# Mutating a nanobody against SdhE from Hydrogenovibrio

The surface covered by the starting nanobody was largely helical, with hydrophobic side chains lying among acidic and basic ones. It belonged to the FAD assembly factor SdhE from Hydrogenovibrio. Every structure and outcome described here was computed, and none was measured.

Target sequence: MYQLLTPTWQILTEELQRKALANACRRGNAETEVLLKPYVSQLKNEDERILFARLLEQEDQALFEWMMDEMQAPDEFRELIRNIRRHYLQVEGSF

Starting nanobody: DVQLQASGGGSVQAGGSLRLSCVASQNINSFLMIGWYRQVPGSQRERVALIFARRPRYAGSVEGRFTISRDNAKNSIYLQMNNLKPEDSAVYYCRALSEDDYWGQGTQVTVSS

Backbone model:
């Protein structure tokens, strides 16, 4: 997975930043994409988009494990991971 | 507030089969993850088979031999274990994850040579 927070990021509009994040949620692990991609619409400002981009730059296996146990994640990501899971449960909680 | 009741363990000879059941006290579709872990004494619990974000996932050591399934009407998941090996002997635990992490009590599986 390549870097999202390059100098190009700084010149993107909010719409283009969101599109880049949504595209980066497409990964070899379908479970991770299903949790991550719906959350892009919940990012309110650039600071939140930057943190999400940093999360997306992490290894797929690590993200998979952290979604099942956020206490294994670095401190900076734990609240974000909890929020991602909560959003998924609110949207997908009923079949 | 979520209760998980695991059952179906027992003793079998190598090559045999067992079916584990886990009944949840609420709709199993409300979990991000529900599935089976196992533990041998002195080791950490390891993932066996789970439904995560509505997709089945298996540990490599059991793929092709174990099948996880669900019955939404009964709030239950099952683990069909075929071609059992002595190394499958363990206490098997049901786990469900939502905002909170829930574990059932274990059920012992013992596979003899």
């Amino acid at each position: 997975m390549y870097q999202l927070l390059t100098p190009t990021w700084q010149i993107l509009t909010e719409e283009l930043q969101r599109k880049a994040l949504a595209n980066a949620c497409r990964r070899g692990n379908a479970e991770t994409e299903v949790l991550l991609k719906p959350y892009v619409s919940q990012l309110k400002n650039e600071d939140e988009r930057i943190l999400f981009a940093r999360l997306l730059e992490q290894e797929d296996q690590a993200l998979f494990e952290w979604m099942m146990d956020e206490m294994q994640a670095p401190d900076e990501f734990r609240e974000l991971i909890r929020n991602i899971r909560r959003h998924y449960l609110q949207v997908e909680g009923s079949f | 507030d979520v209760q998980l009741q695991a059952s179906g363990g027992g003793s079998v000879q190598a090559g045999g089969s067992l079916r584990l059941s886990c009944v949840a006290s609420q709709n199993i579709n409300s979990f991000l993850m529900i599935g089976w872990y196992r533990q041998v004494p002195g080791s950490q619990r390891e993932r066996v088979a789970l439904i995560f974000a509505r997709r089945p996932r298996y540990a490599g050591s059991v793929e092709g031999r174990f099948t996880i399934s669900r019955d939404n009407a009964k709030n239950s998941i099952y683990l069909q274990m075929n071609n059992l090996k002595p190394e499958d002997s363990a206490v098997y635990y049901c786990r469900a994850l939502s905002e909170d992490d829930y574990w059932g009590q274990g059920t012992q599986v013992t596979v003899s040579s």

Residues are numbered sequentially along each chain, not by an antibody scheme. All mutations were in the binder, and target residues are identified as such. Each trial was compared with the parent, the best design up to that point.

## 1. S30D, L32E and R54K

In CDR1, S30 grazed target L89, and L32 packed against target L35, R85 and Y88. R54, in CDR2, hydrogen-bonded to the backbone of target E92. The variant scored far below the parent and yielded no reliable pose. Placing a carboxylate in the largely hydrophobic site of L32 may have been costly.

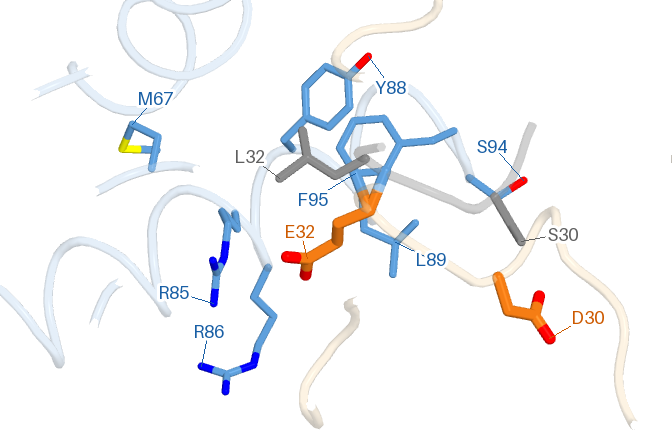
L32E and S30D near target R85, Y88 and L89, with old side chains gray, new ones orange and target residues blue. Throughout, dashed lines are the polar contacts of just the one model drawn; the description keeps to bonds found in a majority of the models.

## 2. L32M and R54K

The same leucine and arginine were replaced, this time leaving S30 alone. Predicted stability was essentially unchanged, and the parent was kept. M32 retained all the leucine's partners, while K54 lay against target F95. This tolerance suggests that the acidic substitutions, rather than the lysine, caused the loss in trial 1.

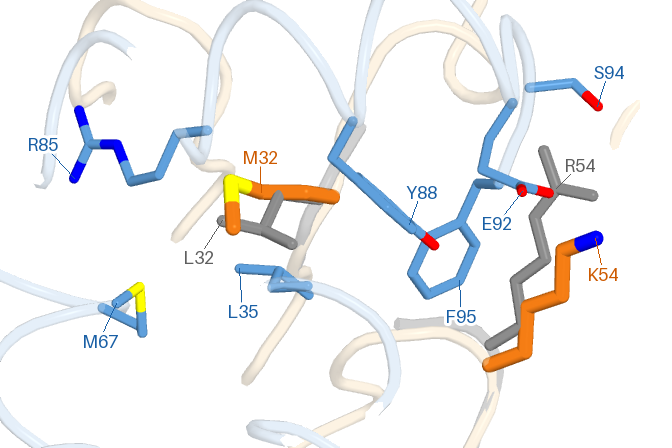
L32M and R54K beside target L35, Y88, E92 and F95.

## 3. L97G and E99V

In CDR3, L97 packed against target M68, and E99 formed a salt bridge with target R86. The mutations were predicted to destabilize the complex. G97 had no persistent contact, while V99 touched target R86 and made a backbone hydrogen bond to target R82. A new salt bridge from binder D100 to target R82 apparently did not compensate for the lost packing and charge pairing.

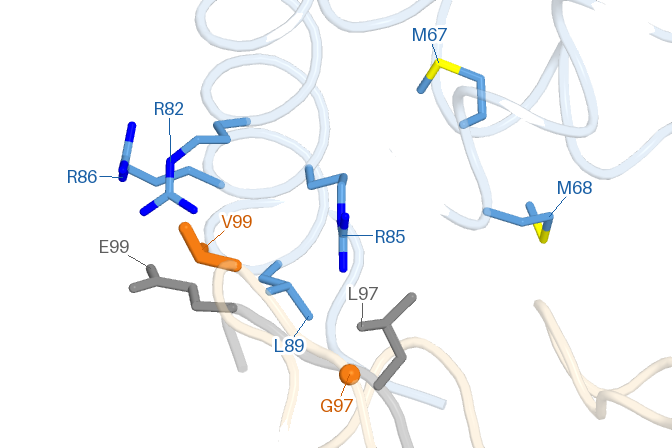
E99V and L97G near target M68, R82 and R86.

## 4. F52W and L97R

F52, in CDR2, rested on target E31, F64 and M68, sharing that methionine with binder L97. This pair scored far below the parent, with no dependable pose. Extra bulk or a new charge beside the methionine could each have been responsible.

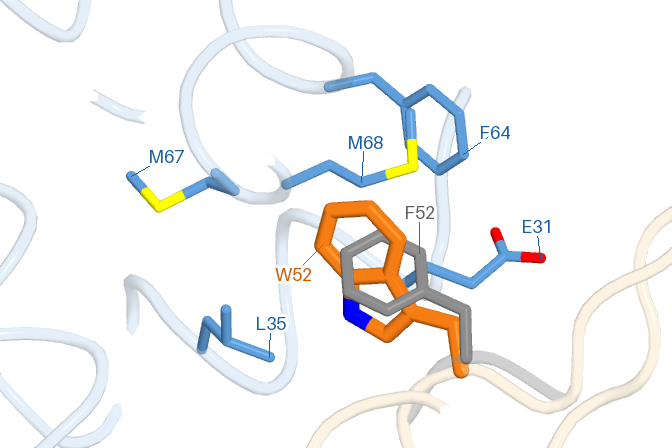
F52W beside target E31, F64 and M68.

## 5. M33L and S98T

M33, in CDR1, lacked a stable contact, and S98, in CDR3, only brushed target L89. The changes were predicted to stabilize the complex, and both were carried forward. L33 now packed against target M68, whereas T98 remained peripheral. Added hydrophobic packing was the likelier explanation, although neither mutation was tested alone.

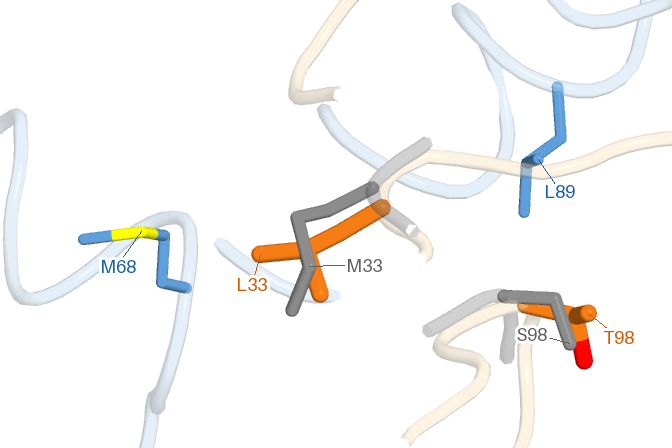
S98T and M33L with target L89 and M68.

## 6. S30Y and R57S

S30 lightly touched target L89, G93 and S94. R57, in CDR2, formed a salt bridge with target E31, hydrogen-bonded to target N29 and packed against target F64. A large destabilization was predicted. Y30 lay against target G93, but S57 kept only a faint contact with target F64. The salt bridge from framework R47 to target E65 also disappeared, so lost charge pairing probably contributed.

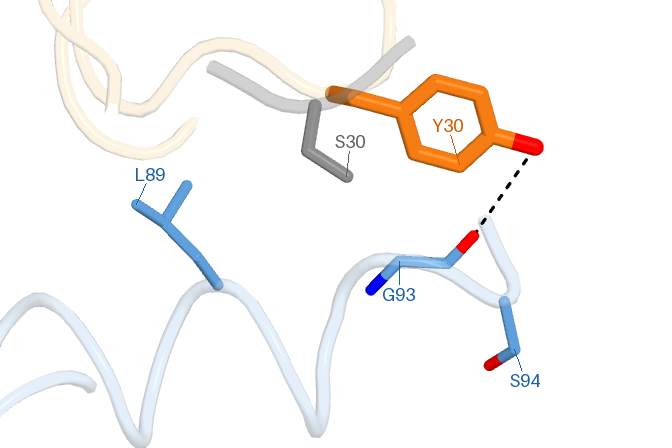
S30Y near target L89, G93 and S94.

## 7. R55H and R95W

R55, in CDR2, lay against target A30 and E31, while R95, in CDR3, hydrogen-bonded to the backbone of target M68. Replacing both gave a design that scored far below the parent. No convincing pose emerged, leaving the cause unresolved, although neither ring reproduces arginine's flexible, charged side chain.

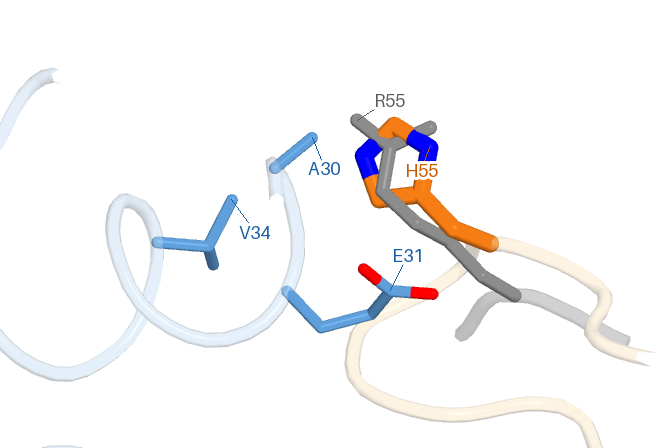
R55H beside target A30, E31 and V34.

## 8. A53V and R54G

A53, in CDR2, touched target E31. R54 hydrogen-bonded to the backbones of target E92 and S94 and packed against target F95. The variant scored level with the parent and was not adopted. V53 additionally reached target L35 and Y88, while G54 made almost no contact. Better packing at one position may have offset the losses at the other.

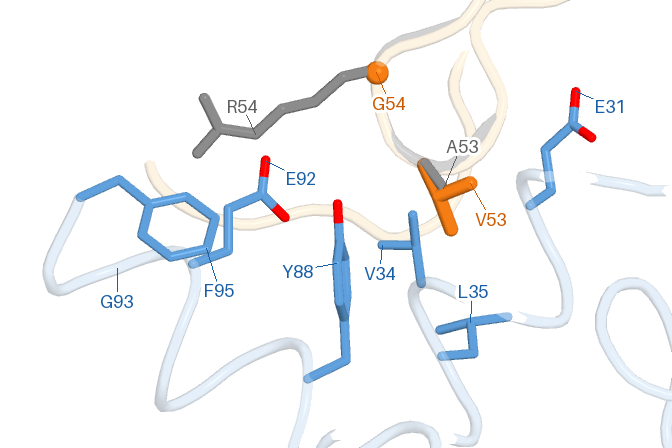
A53V and R54G near target E31, L35, Y88 and E92.

## 9. L50F and R54D

L50, in CDR2, grazed target M68, and R54 held the target's C-terminal tail as before. Together, the mutations were predicted to destabilize the complex. F50 packed against the methionine, but D54 gave up the tail contacts and only skimmed target Y88. An aspartate near target E92 may also have introduced repulsion.

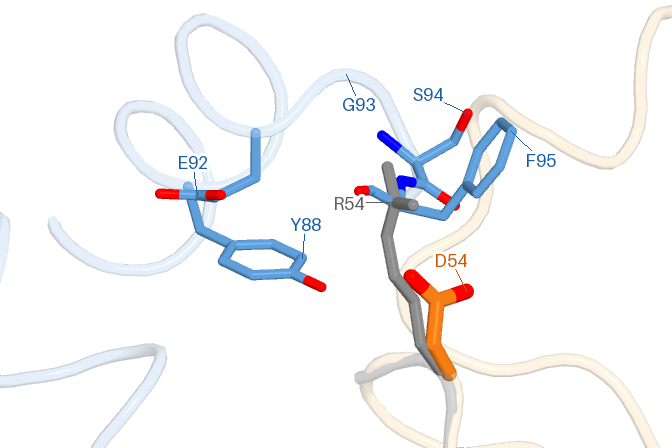
R54D near target Y88, E92 and F95.

## 10. L32I, A53L and D101T

L32 sat against target L35, R85 and Y88, A53 touched target E31, and D101, in CDR3, had no lasting contact. The triple mutant scored above the parent and replaced it. I32 added target L89 to its partners, and L53 spanned target E31, V34, L35 and Y88, while T101 remained unengaged. Binder R55 gained a salt bridge to target E31, and T98 a backbone hydrogen bond to target R85. Fuller coverage of the hydrophobic patch plausibly outweighed the hydrogen bonds lost by binder R54 and R57.

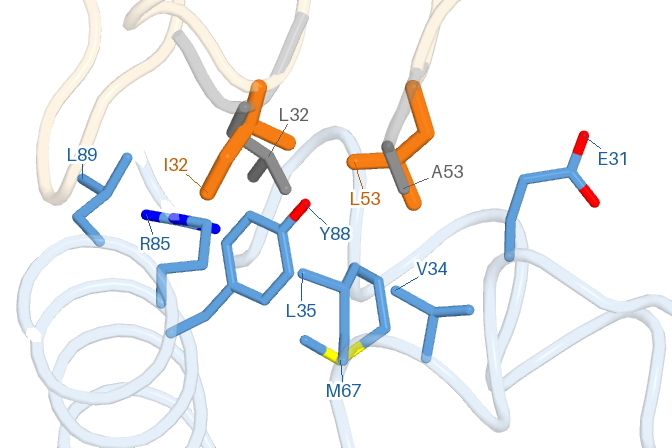
L32I and A53L among target V34, L35, Y88 and L89.

## 11. L50K, L53Y and R54A

L50 lay at the edge of target M68, L53 covered the patch around target L35, and R54 rested on target F95. The combination scored far below the parent, and its pose was uncertain. Lysine may have put a charge in hydrophobic surroundings, or tyrosine may have been too large for the leucine's site.

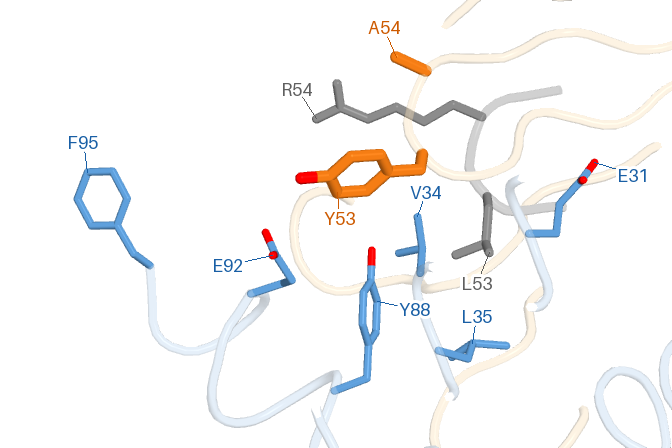
L53Y and R54A near target V34, L35, Y88 and F95.

## 12. F52I and L97M

F52 contacted target E31, L35, F64 and M68, and L97 contacted target M68 and R85. Although both replacements were hydrophobic, they were predicted to destabilize the complex strongly. M97 kept the leucine's partners, but I52 lost target L35 and F64. The reach of the flat phenyl ring therefore seemed important.

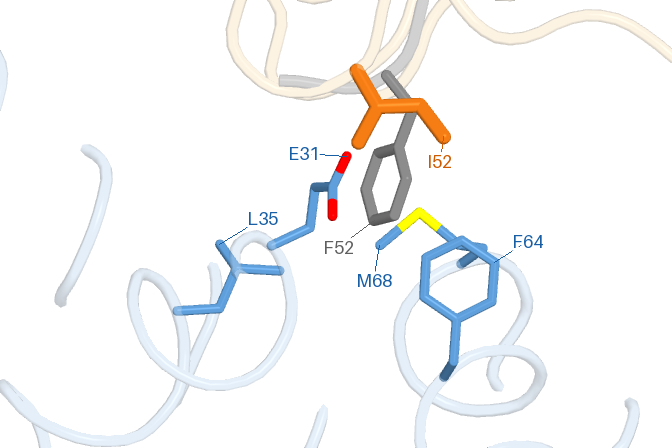
F52I among target E31, L35, F64 and M68.

## 13. L97H and T98I

L97 lay between target M68 and R85, and T98 made a backbone hydrogen bond to that arginine. The design scored far below the parent and could not be placed reliably. A polar imidazole may have suited the leucine's site poorly, but an effect of the isoleucine could not be excluded.

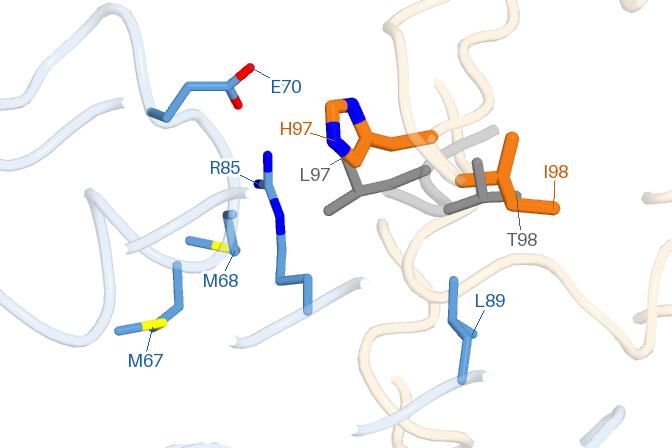
L97H and T98I near target M68, R85 and L89.

## 14. N29Q and R54W

N29, in CDR1, grazed target F95, against which R54 also packed. These mutations were predicted to stabilize the complex, and the variant became the parent. Q29 made no regular contact, whereas W54 packed against target A30, E31 and V34. The indole probably supplied the gain by extending hydrophobic coverage along the helix beside binder L53.

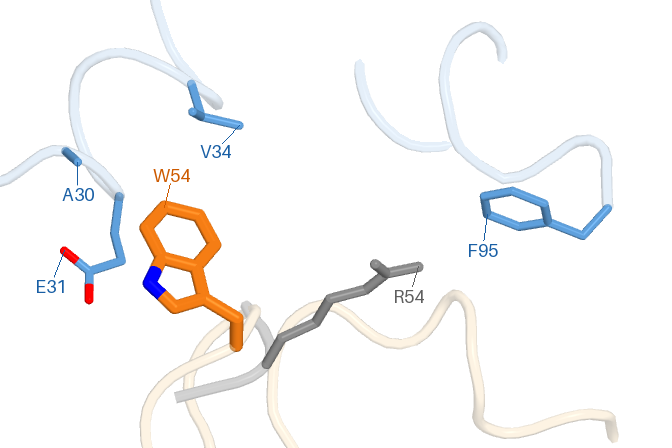
R54W with target A30, E31, V34 and F95.

## 15. F52G and W54R

F52 bridged target E31, L35, F64 and M68, and W54 covered target A30, E31 and V34. Without the two rings, the design scored far below the parent. The pose shifted, G52 had no stable partner, and R54 touched only target A30 and V34. Because arginine had served at position 54 in earlier parents, losing the phenylalanine was probably the greater cost.

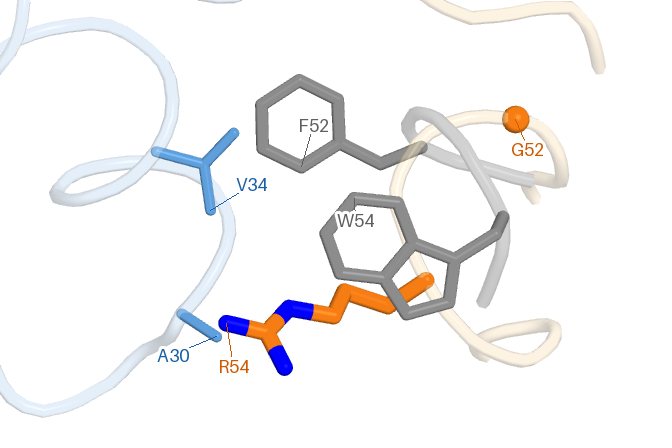
F52G and W54R with target A30 and V34, the old binder superimposed on the new pose.

## 16. R55F, R95G and T98S

R55 paired with target E31, R95 hydrogen-bonded to the backbone of target M68, and T98 made its backbone hydrogen bond to target R85. The predicted result was a much less stable complex. F55 merely packed against the glutamate, G95 lost contact, and S98 only brushed target L89. Binder E99 also lost its salt bridge to target R82, suggesting a cumulative loss of polar anchors.

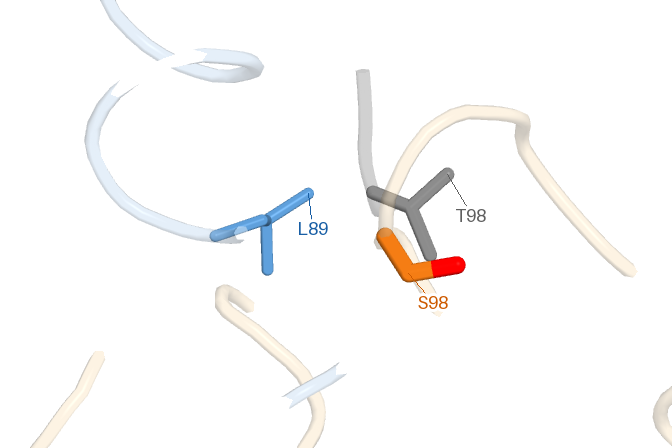
T98S beside target L89.

## 17. S30F, R57L and R95F

S30 rested on target G93, R57 engaged target E31 and F64, and R95 bonded to the backbone of target M68. This variant scored far below the parent. F30 found no additional partner, L57 packed against target F64 and M68 without a salt bridge, and the phenylalanine at binder position 95 had no steady contact. Hydrophobic side chains seemed unable to replace the arginines' polar interactions.

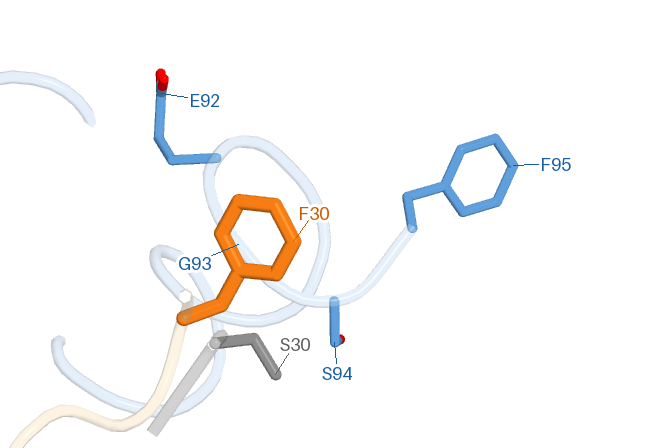
S30F near target E92, G93, S94 and F95.

## 18. W54V, L97Q and T98E

W54 covered target A30, E31 and V34, L97 packed against target M68 and R85, and T98 bonded through its backbone to target R85. The set was predicted to destabilize the complex. V54 no longer reached target V34, Q97 barely met the leucine's partners, and E98 lacked the hydrogen bond. New contacts with target F95 apparently did not repay these losses.

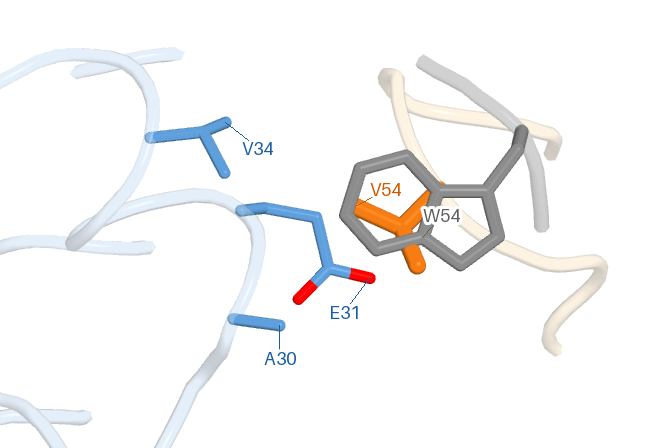
W54V beside target A30, E31 and V34.

## 19. L33G, L53Y and R95Y

L33 packed against target M68, R95 hydrogen-bonded to its backbone, and L53 touched target E31, V34, L35 and Y88. The design scored below the parent, and its pose moved. Y95 preserved the hydrogen bond, but G33 lost contact and Y53 retained only target V34 and Y88. Reduced packing around target L35 and M68 was the likely cause.

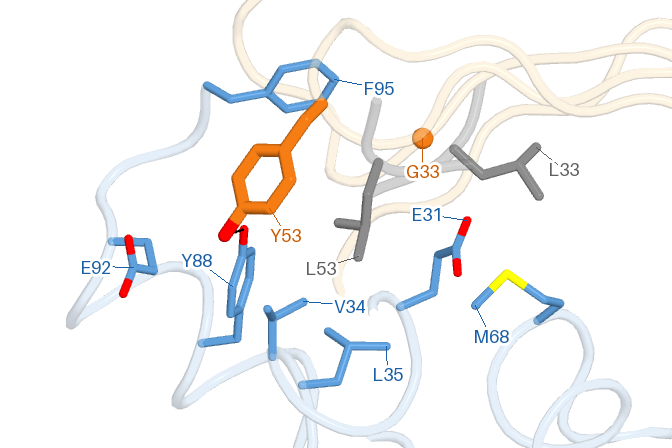
L53Y and L33G near target V34, L35, M68 and Y88.

## The resulting design

The best design came from trial 14 and carried N29Q, L32I, M33L, A53L, R54W, S98T and D101T. It scored far above the starting nanobody, with a confidently predicted interface.

Final sequence: DVQLQASGGGSVQAGGSLRLSCVASQNIQSFILIGWYRQVPGSQRERVALIFLWRPRYAGSVEGRFTISRDNAKNSIYLQMNNLKPEDSAVYYCRALTEDTYWGQGTQVTVSS

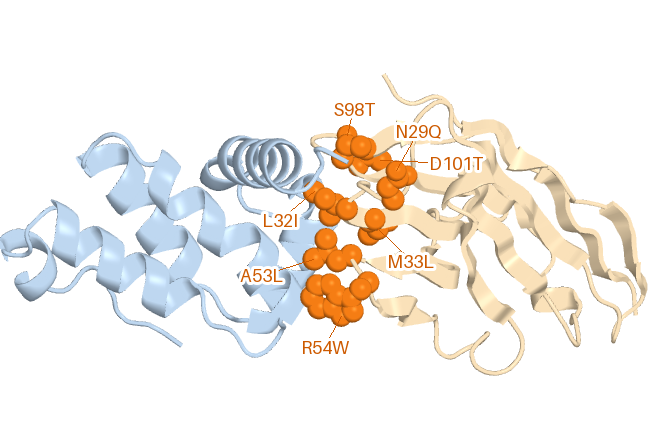
The final complex, with the target pale blue, the binder pale orange and side chains that differ from the start as orange spheres.

## What the predictions favor

The predictions favored close hydrophobic packing on two neighboring target patches. Around target V34, L35 and Y88, this meant aliphatic side chains at binder positions 32 and 53, extended by tryptophan at 54. Around target F64 and M68, it meant phenylalanine at binder position 52, supported by leucines at 33, 50 and 97.

Polar anchors surrounded this core. Binder R55 and R57 paired with target E31, R47 with target E65, and E99 with target R82 and R86. Binder R95 and T98 added hydrogen bonds to target M68 and R85, respectively.

Because mutations were always combined, individual preferences remain inferences. The predictions nevertheless argued against replacing F52, putting tyrosine at 53, introducing charged or polar side chains at 32 or 97, and removing the arginines at 55, 57 or 95.